# Substitutions in an antibody Fv against the thioredoxin domain of DsbD

The target is the thioredoxin domain of the thiol:disulfide interchange protein DsbD from Pseudomonas fluorescens.

Target sequence: VTAHDAFTTVKSPAELQGALDSARAQGQWVLLDYYADWCVSCKIMEKTVFGQPQVLEALKDVRLLRLDVTLDNADGRELLSRYKVPGPPSMLWIGPDGSERRSQRITGEVDANAFLQRWTQTRE

Starting antibody Fv: VH: QITLKESGPTLVKPTQTLTLTCSFSGFSLNTNNVRVGWIRQPPGKALEWLALIIYDIDPIHTTSLKTRLTISKDTSKNQVVLTMTNMDPVDTATYYCARSVLPGGVGSYPFDIWGQGTTVTVSS VL: ELVLTQPPSVSAAPGQKVTISCSGSSSIVVYQRVSWYQQLPGTAPKLLIYDNNKRPSGIPDRFSGSKSGTSATLGITGLQTGDEADYYCGTLDGRSGLHVFGGGTELTVL

Folding the sequences together gives this model.
Amino acid sequence: VTAHDAFTTVKSPAELQGALDSARAQGQWVLLDYYADWCVSCKIMEKTVFGQPQVLEALKDVRLLRLDVTLDNADGRELLSRYKVPGPPSMLWIGPDGSERRSQRITGEVDANAFLQRWTQTRE
Amino acid sequence: QITLKESGPTLVKPTQTLTLTCSFSGFSLNTNNVRVGWIRQPPGKALEWLALIIYDIDPIHTTSLKTRLTISKDTSKNQVVLTMTNMDPVDTATYYCARSVLPGGVGSYPFDIWGQGTTVTVSS
Amino acid sequence: ELVLTQPPSVSAAPGQKVTISCSGSSSIVVYQRVSWYQQLPGTAPKLLIYDNNKRPSGIPDRFSGSKSGTSATLGITGLQTGDEADYYCGTLDGRSGLHVFGGGTELTVL
Repeated sequence: VTAHDAFTTVKSPAELQGALDSARAQGQWVLLDYYADWCVSCKIMEKTVFGQPQVLEALKDVRLLRLDVTLDNADGRELLSRYKVPGPPSMLWIGPDGSERRSQRITGEVDANAFLQRWTQTRE
Repeated sequence: QITLKESGPTLVKPTQTLTLTCSFSGFSLNTNNVRVGWIRQPPGKALEWLALIIYDIDPIHTTSLKTRLTISKDTSKNQVVLTMTNMDPVDTATYYCARSVLPGGVGSYPFDIWGQGTTVTVSS
Repeated sequence: ELVLTQPPSVSAAPGQKVTISCSGSSSIVVYQRVSWYQQLPGTAPKLLIYDNNKRPSGIPDRFSGSKSGTSATLGITGLQTGDEADYYCGTLDGRSGLHVFGGGTELTVL
């Protein structure tokens, strides 16, 4: 399973809300990955973070949502504004209660070890 | 102790190809977390980033010079090699190699350790 | 293409405080992390600040960094004549993968 296969792509606010509601109903943690096709750091992390078997194993029970903001349109801007995210790469953790663990956001490029350390800190 | 040292010709004629070697010690290019870049500085002018070599990701070159630059590595020798074709007097500069890392695993890959630099003059 | 703009020069007296600004040409700088480099005359650059406001080991706390919006600032308190140098900001543009340096600021201690 590749990182591309593990993420569910979300392009609209309605899709995001539906996915968040589903995850909350199942008591799942959610990782929101703000992504764009033009984002070079996002592409690098596909290999260096989400392409690592140890990372995928650690995330096996997490709902992985990729918020695709490639197009500069109203939907993409609303996805960014919902969590006040300036742009990719940005990774947010939504807890089983539906609330974001805001202090645990990752903005900018991150390596696999630091990503895993952040997840460990987030899940407590 | 981490060190980098640039070596190569100090005088090059216009149209010739410049080859510079960065020899480093105290670290290895065996993960994508540690990178080596080349930066130049014409006399009395600003720093200009040229290229970056990464362990298992394609090299990245500054847009304006990408057709003239090649960067390669020999990880067994702890060396990085920069080649620049069709040299011109405007390429006269001090050339530095520098290590780029992601301190704490997050950020923008600052250049934390620099070589002393080598001055290359392009003149007939 | 991201451009980082710095004032060409700043000056202040020994013991005073000075700030050096670094402004991005686009809103992309809002989420980029900025580093600062000191280049003493005749020497290679040295990393002074990374991740906007963090100091590497060995850098005294009179050097500080901050970032607000599209602008980053290097602060130096208790100025010493040995602080006369060129100062550069830099970042990695995560969109293009390109590293970018500002044009540099010459600090003179009067």

The site spans three stretches of the target: a loop and helix from Trp38 to Thr48, a proline-rich segment from Val85 to Ser90, and a loop from Thr107 to Asp111 with nearby Ala114. Binder residues carry H: or L: for the heavy or light chain, and target residues have no prefix. Numbering is sequential along each chain.

All structures and binding effects here are computed rather than measured. Each round makes substitutions in the parent, the best design so far.

## Round 1: H:Asp56→Tyr

H:Asp56 in CDR-H2 forms a salt bridge and a backbone hydrogen bond with Lys47. Against the target, the tyrosine form is predicted to perform far worse than the parent.

The variant has no reliable pose, so its contacts are unknown. A likely cause is that a bulky, neutral ring cannot replace the carboxylate paired with the lysine. The aspartate stays.

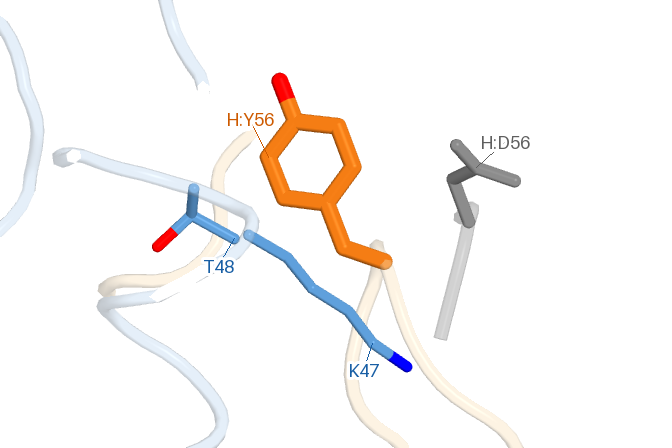
H:Asp56→Tyr, with the old side chain in gray, the new one in orange, and target residues Lys47 and Thr48 in blue. Here and below, any dashes link polar atoms that lie close in one sampled model; the discussion ignores those that don't recur across predictions.

## Round 2: H:Tyr109→Trp

H:Tyr109 in CDR-H3 lies against the target's Glu109. Tryptophan renders the binder far more potent in predicted binding, and this variant becomes the parent.

The indole keeps the packing and adds a hydrogen bond to Glu109, while L:Tyr31 gains contact with Thr107. The larger ring probably places its NH donor where the glutamate can use it.

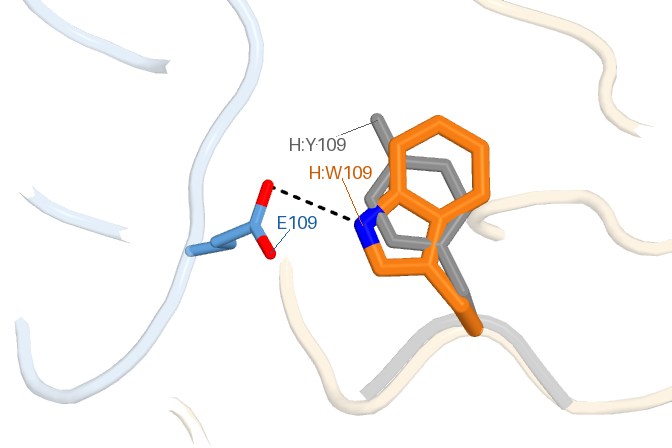
H:Tyr109→Trp beside the target's Glu109.

## Round 3: L:Arg95→Gln

L:Arg95 in CDR-L3 rests on Trp38 and shares a main-chain hydrogen bond with Val40. Consider glutamine here: relative to the parent, the modelled affinity is sharply lowered.

The complex cannot be placed with confidence. Arginine's long chain and flat, charged tip suit an aromatic surface, and the shorter, neutral glutamine may be a poor partner for Trp38. The parent is unchanged.

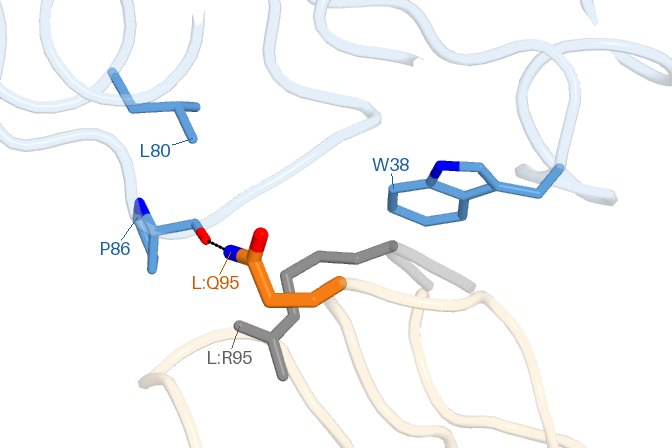
L:Arg95→Gln with Trp38, Leu80 and Pro86, the old binder laid onto the new pose.

## Round 4: L:Gln32→Ser

L:Gln32 in CDR-L1 has no consistent contact with the target. With serine in place, the binder is expected to bind far worse.

No dependable pose emerges, and the contacts do not explain the loss. An indirect effect on the loop that presents L:Tyr31 and L:Arg33 is possible. The substitution is dropped.

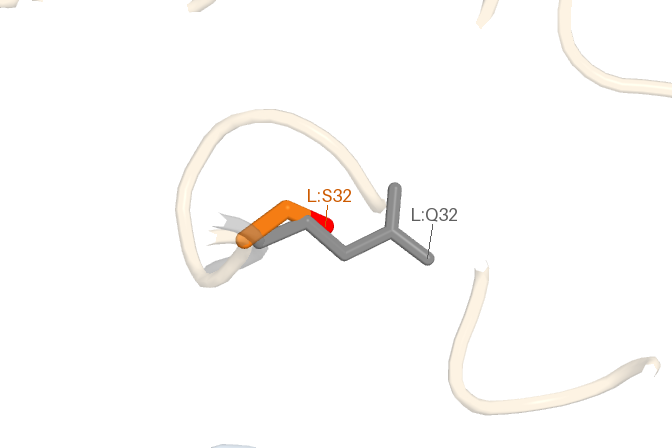
L:Gln32→Ser, with no target residue close enough to draw.

## Round 5: H:Leu102→Asn

H:Leu102 in CDR-H3 makes a hydrophobic contact with Val110. Asparagine is predicted to weaken binding greatly.

The new residue leaves Val110 and only grazes Glu109. H:Trp109 loses both its hydrogen bond and its packing with Glu109, although L:Ile28 picks up Pro86. The polar amide seems to suit the valine poorly and to unsettle neighbouring CDR-H3 contacts. Leucine is retained.

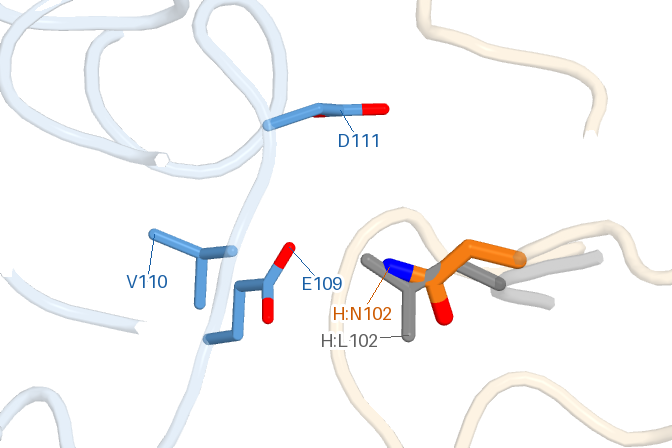
H:Leu102→Asn near Glu109, Val110 and Asp111.

## Round 6: H:Ile57→Glu

H:Ile57 in CDR-H2 sits against Ile44 on the target helix. The computed interface with glutamate is far worse than the parent's.

The binding geometry becomes uncertain. Placing a carboxylate against a nonpolar side chain probably carries a desolvation cost that nearby Lys47 does not repay. Isoleucine stays.

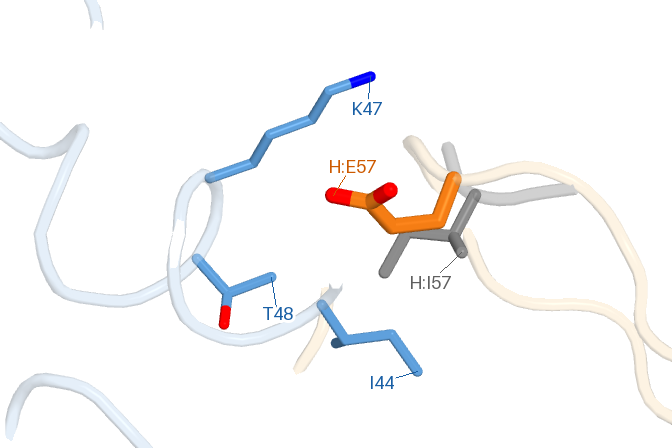
H:Ile57→Glu with Ile44, Lys47 and Thr48.

## Round 7: L:Arg95→Met

Methionine replaces the arginine that contacts Trp38 and the Val40 backbone. This form is predicted to perform far worse against the target than the parent, and is set aside.

L:Met95 still lies on Trp38, but the main-chain bond to Val40 is gone. Together with the glutamine result, this suggests that touching the tryptophan is insufficient. Arginine's charge or shape may hold the loop where its backbone can pair with the target.

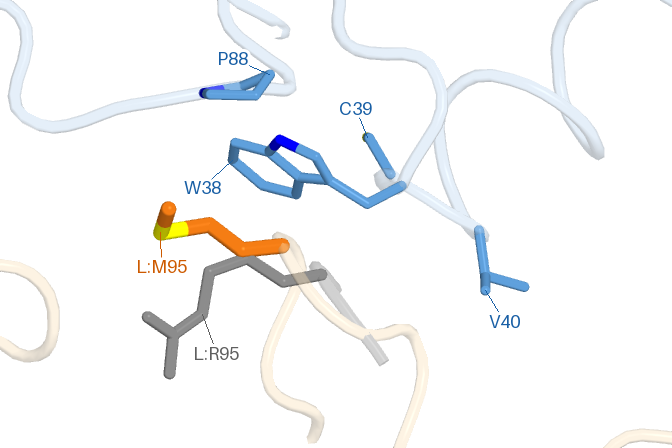
L:Arg95→Met with Trp38, Cys39, Val40 and Pro88.

## Round 8: L:Gly94→Val

L:Gly94 in CDR-L3 hydrogen-bonds to Ser41 through its backbone. Valine makes the binder more potent in the prediction and is carried forward.

L:Val94 keeps those bonds, adds a main-chain bond to Val40, and fits against Ser41 and Pro89. Elsewhere, H:Ile57 reaches Thr48, L:Leu92 meets Glu109 and L:Arg33 bonds to the Thr107 backbone, while L:Tyr31 loses Thr107. The side chain probably fills space that glycine leaves empty and may steady the loop.

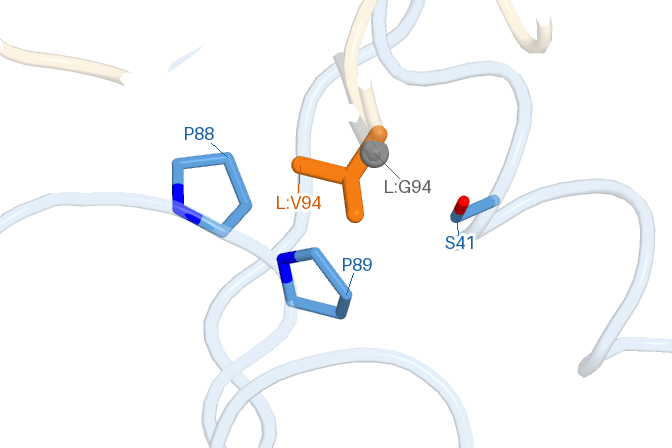
L:Gly94→Val with Ser41, Pro88 and Pro89.

## Round 9: H:Asn33→Asp

H:Asn33 in CDR-H1 makes only marginal contact with Asp111. Consider aspartate in its place: predicted affinity is lowered relative to the parent.

The substitution preserves size but sets a negative charge close to Asp111. Repulsion between the carboxylates is the likely cause, and asparagine is kept.

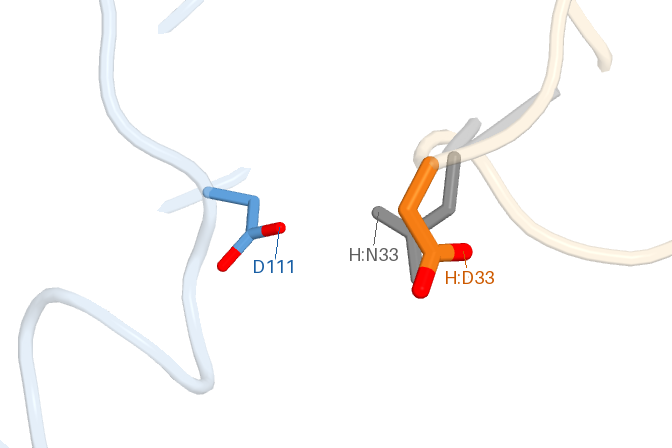
H:Asn33→Asp beside Asp111.

## Round 10: H:Asn33→Asp, H:Val106→Tyr and L:Leu92→Phe

In the parent, H:Asn33 brushes Asp111, H:Val106 in CDR-H3 contacts Val110, and L:Leu92 in CDR-L3 leans on Glu109. With all three substitutions in place, the binder is expected to bind far worse.

H:Tyr106 spreads over Ile106, Val110, Ala114 and Arg118, hydrogen-bonding to Arg118 and the Ala114 backbone. However, H:Asp33 again faces Asp111, L:Phe92 only skims Ser41 and Glu109, and H:Ile57 loses Thr48. Repulsion and poorer packing may outweigh whatever the tyrosine offers. None of the three is kept.

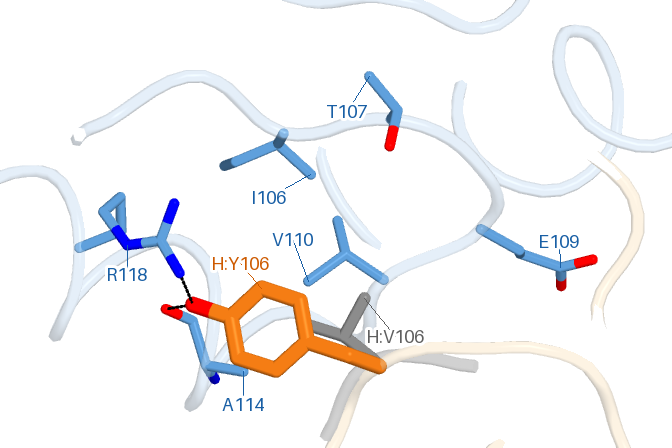
H:Val106→Tyr among target residues including Ile106, Val110, Ala114 and Arg118.

## Round 11: H:Val106→Tyr, L:Gln32→Ser and L:Leu92→Phe

H:Val106 and L:Leu92 touch Val110 and Glu109 respectively, while L:Gln32 has no regular target partner. The combination is predicted to weaken binding.

The tyrosine again bonds to Arg118 and the Ala114 backbone, L:Ser32 makes no lasting contact, and L:Phe92 hardly reaches the target. L:Tyr31 shifts its hydrogen bond from the backbone of Pro88 to that of Pro86. Either light-chain substitution could contribute to the loss, so the tyrosine's own effect is unresolved. The parent stands.

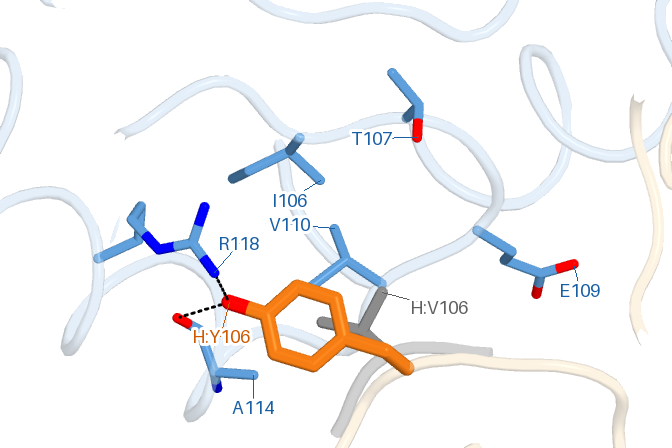
H:Val106→Tyr with the target's Ile106, Thr107, Glu109, Val110, Ala114 and Arg118.

## Round 12: L:Leu92→Phe

L:Leu92, which lies against Glu109, is now replaced alone. The computed interface is worse than the parent's.

Phenylalanine makes only glancing contact with Ser41 and Glu109, and L:Tyr31 loses its bond to the Pro88 backbone. The rigid ring apparently fits less well than branched leucine, which may account for part of the previous two losses. Leucine stays.

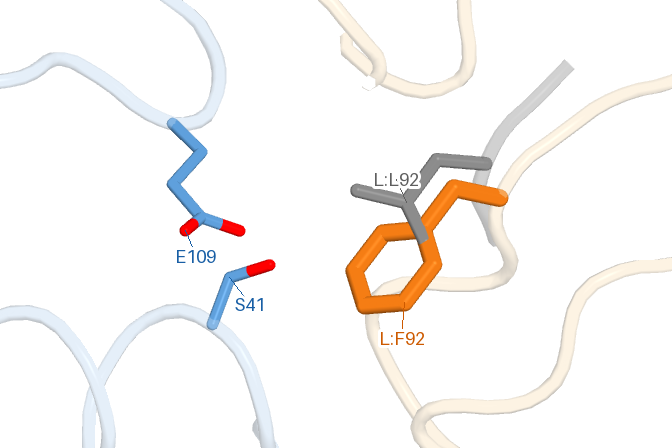
L:Leu92→Phe with Ser41 and Glu109.

## Round 13: H:Gly104→Phe, L:Arg33→Lys and L:Leu92→Asn

H:Gly104 in CDR-H3 just reaches Ala114, L:Arg33 in CDR-L1 hydrogen-bonds to the Thr107 backbone, and L:Leu92 contacts Glu109. Against the target, this triple form is predicted to perform far worse than the parent.

There is no trustworthy pose to inspect. Phenylalanine may distort a glycine-dependent turn, lysine may miss arginine's hydrogen bond, and asparagine offers less nonpolar surface than leucine. These effects cannot be separated, and the set is dropped.

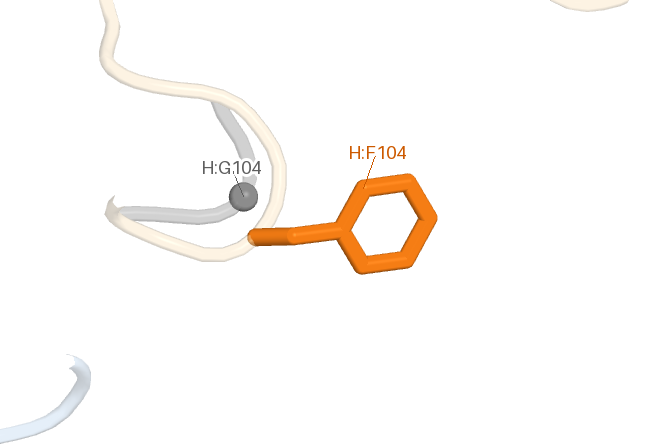
H:Gly104→Phe, with no target residue near enough to show.

## Round 14: H:Val106→Ser, L:Gln32→Phe and L:Val94→Asn

H:Val106 touches Val110, and L:Gln32 has no stable target contact. L:Val94 sits against Ser41 and Pro89, with backbone bonds to Val40 and Ser41. Together, the substitutions render the binder more potent in modelled binding, giving a new parent.

L:Asn94 preserves valine's contacts and adds a side-chain hydrogen bond to Ser41. H:Ser106 still meets Val110, and L:Phe32 has no steady partner. In CDR-L1, L:Val30 gains Pro86, while L:Tyr31 contacts Thr107 and trades its Pro88 backbone bond for one to Ser90. The added Ser41 bond and a reseated CDR-L1 are both plausible contributors, but no single substitution can be credited.

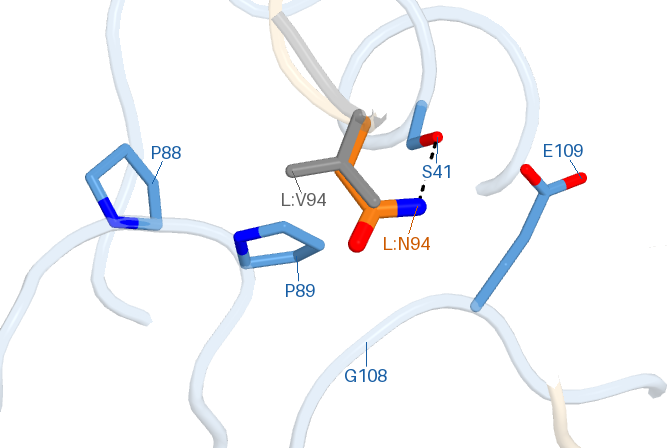
L:Val94→Asn with Ser41, Pro88, Pro89, Gly108 and Glu109.

## Round 15: H:Ser106→Gly, L:Val30→Ala and L:Leu92→Ile

H:Ser106 contacts Val110, L:Val30 rests on Pro86, and L:Leu92 now lightly touches Ser41 and Glu109. Consider the three replacements together: predicted affinity falls far below the parent's.

The pose is too uncertain to assign contacts. Glycine and alanine trim side chains at two packing sites, and isoleucine moves a branch closer to the backbone. Any of these could loosen the fit, and none is carried forward.

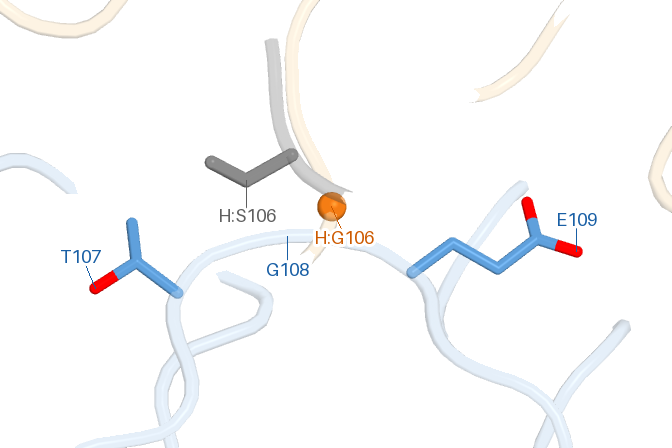
H:Ser106→Gly with Thr107, Gly108 and Glu109, the old binder overlaid on the new pose.

## Round 16: L:Tyr31→Arg, L:Arg33→Lys and L:Asn94→Gly

L:Tyr31 lies across Pro86, Thr107 and Gly108 and hydrogen-bonds to Ser90. L:Arg33 bonds to the backbone and side chain of Thr107, and L:Asn94 engages Val40, Ser41 and Pro89. With these substitutions in place, the binder is expected to bind far worse.

No convincing arrangement of the complex results. Losing the aromatic ring, the guanidinium and the amide together probably weakens much of the light chain's hold, though their shares are unknown. The parent is retained.

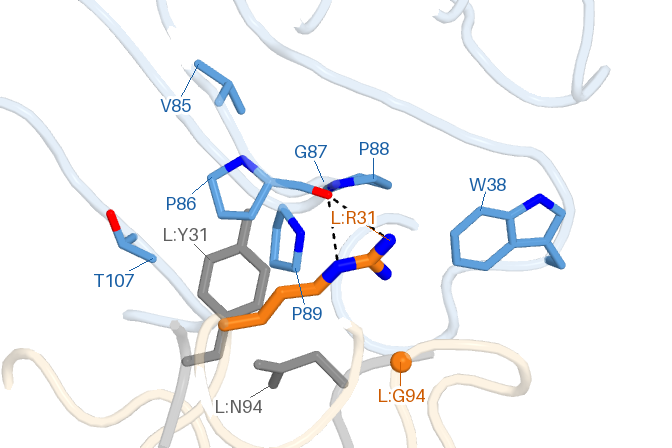
L:Tyr31→Arg and L:Asn94→Gly with Trp38, Val85 through Pro89, and Thr107.

## The resulting design

The best design overall is the parent from round 14, carrying H:Val106→Ser, H:Tyr109→Trp, L:Gln32→Phe and L:Gly94→Asn relative to the start. It is predicted to bind far better than the starting Fv, and its modelled interface is confident.

Final sequence: VH: QITLKESGPTLVKPTQTLTLTCSFSGFSLNTNNVRVGWIRQPPGKALEWLALIIYDIDPIHTTSLKTRLTISKDTSKNQVVLTMTNMDPVDTATYYCARSVLPGGSGSWPFDIWGQGTTVTVSS VL: ELVLTQPPSVSAAPGQKVTISCSGSSSIVVYFRVSWYQQLPGTAPKLLIYDNNKRPSGIPDRFSGSKSGTSATLGITGLQTGDEADYYCGTLDNRSGLHVFGGGTELTVL

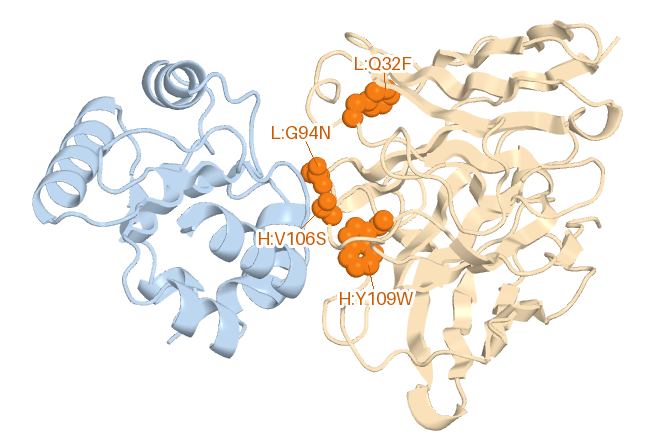
The whole final complex, with the target in pale blue, the binder in pale orange, and side chains that differ from the start as orange spheres.

## What this target wants from a binder

Along the acidic loop, the predictions favor tryptophan at H:109 to pack and hydrogen-bond with Glu109, which also forms a salt bridge with H:Arg35. They favor hydrophobic leucine at H:102 against Val110. H:Gly105 and H:Gly107 pair with this loop's backbone, although neither is varied. On the helix, they favor an acid at H:56 for Lys47 and a nonpolar side chain at H:57 for Ile44.

In the light chain, the predictions favor arginine at L:95 against Trp38 and a compact side chain at L:94 that reaches Ser41 and Pro89 while preserving the backbone bonds. Valine helps there alone, whereas asparagine is supported only alongside H:Ser106 and L:Phe32. L:Val30, L:Tyr31 and L:Arg33 supply packing and hydrogen bonds around Pro86, Ser90 and Thr107, though they are varied only in combinations.

The predictions disfavor a negative charge beside Asp111, polar replacements at H:57 and H:102, phenylalanine at L:92, and serine at L:32, even though that position has no steady target contact. They favor added contacts that leave the existing charge pairs, hydrophobic packing and main-chain pairing intact.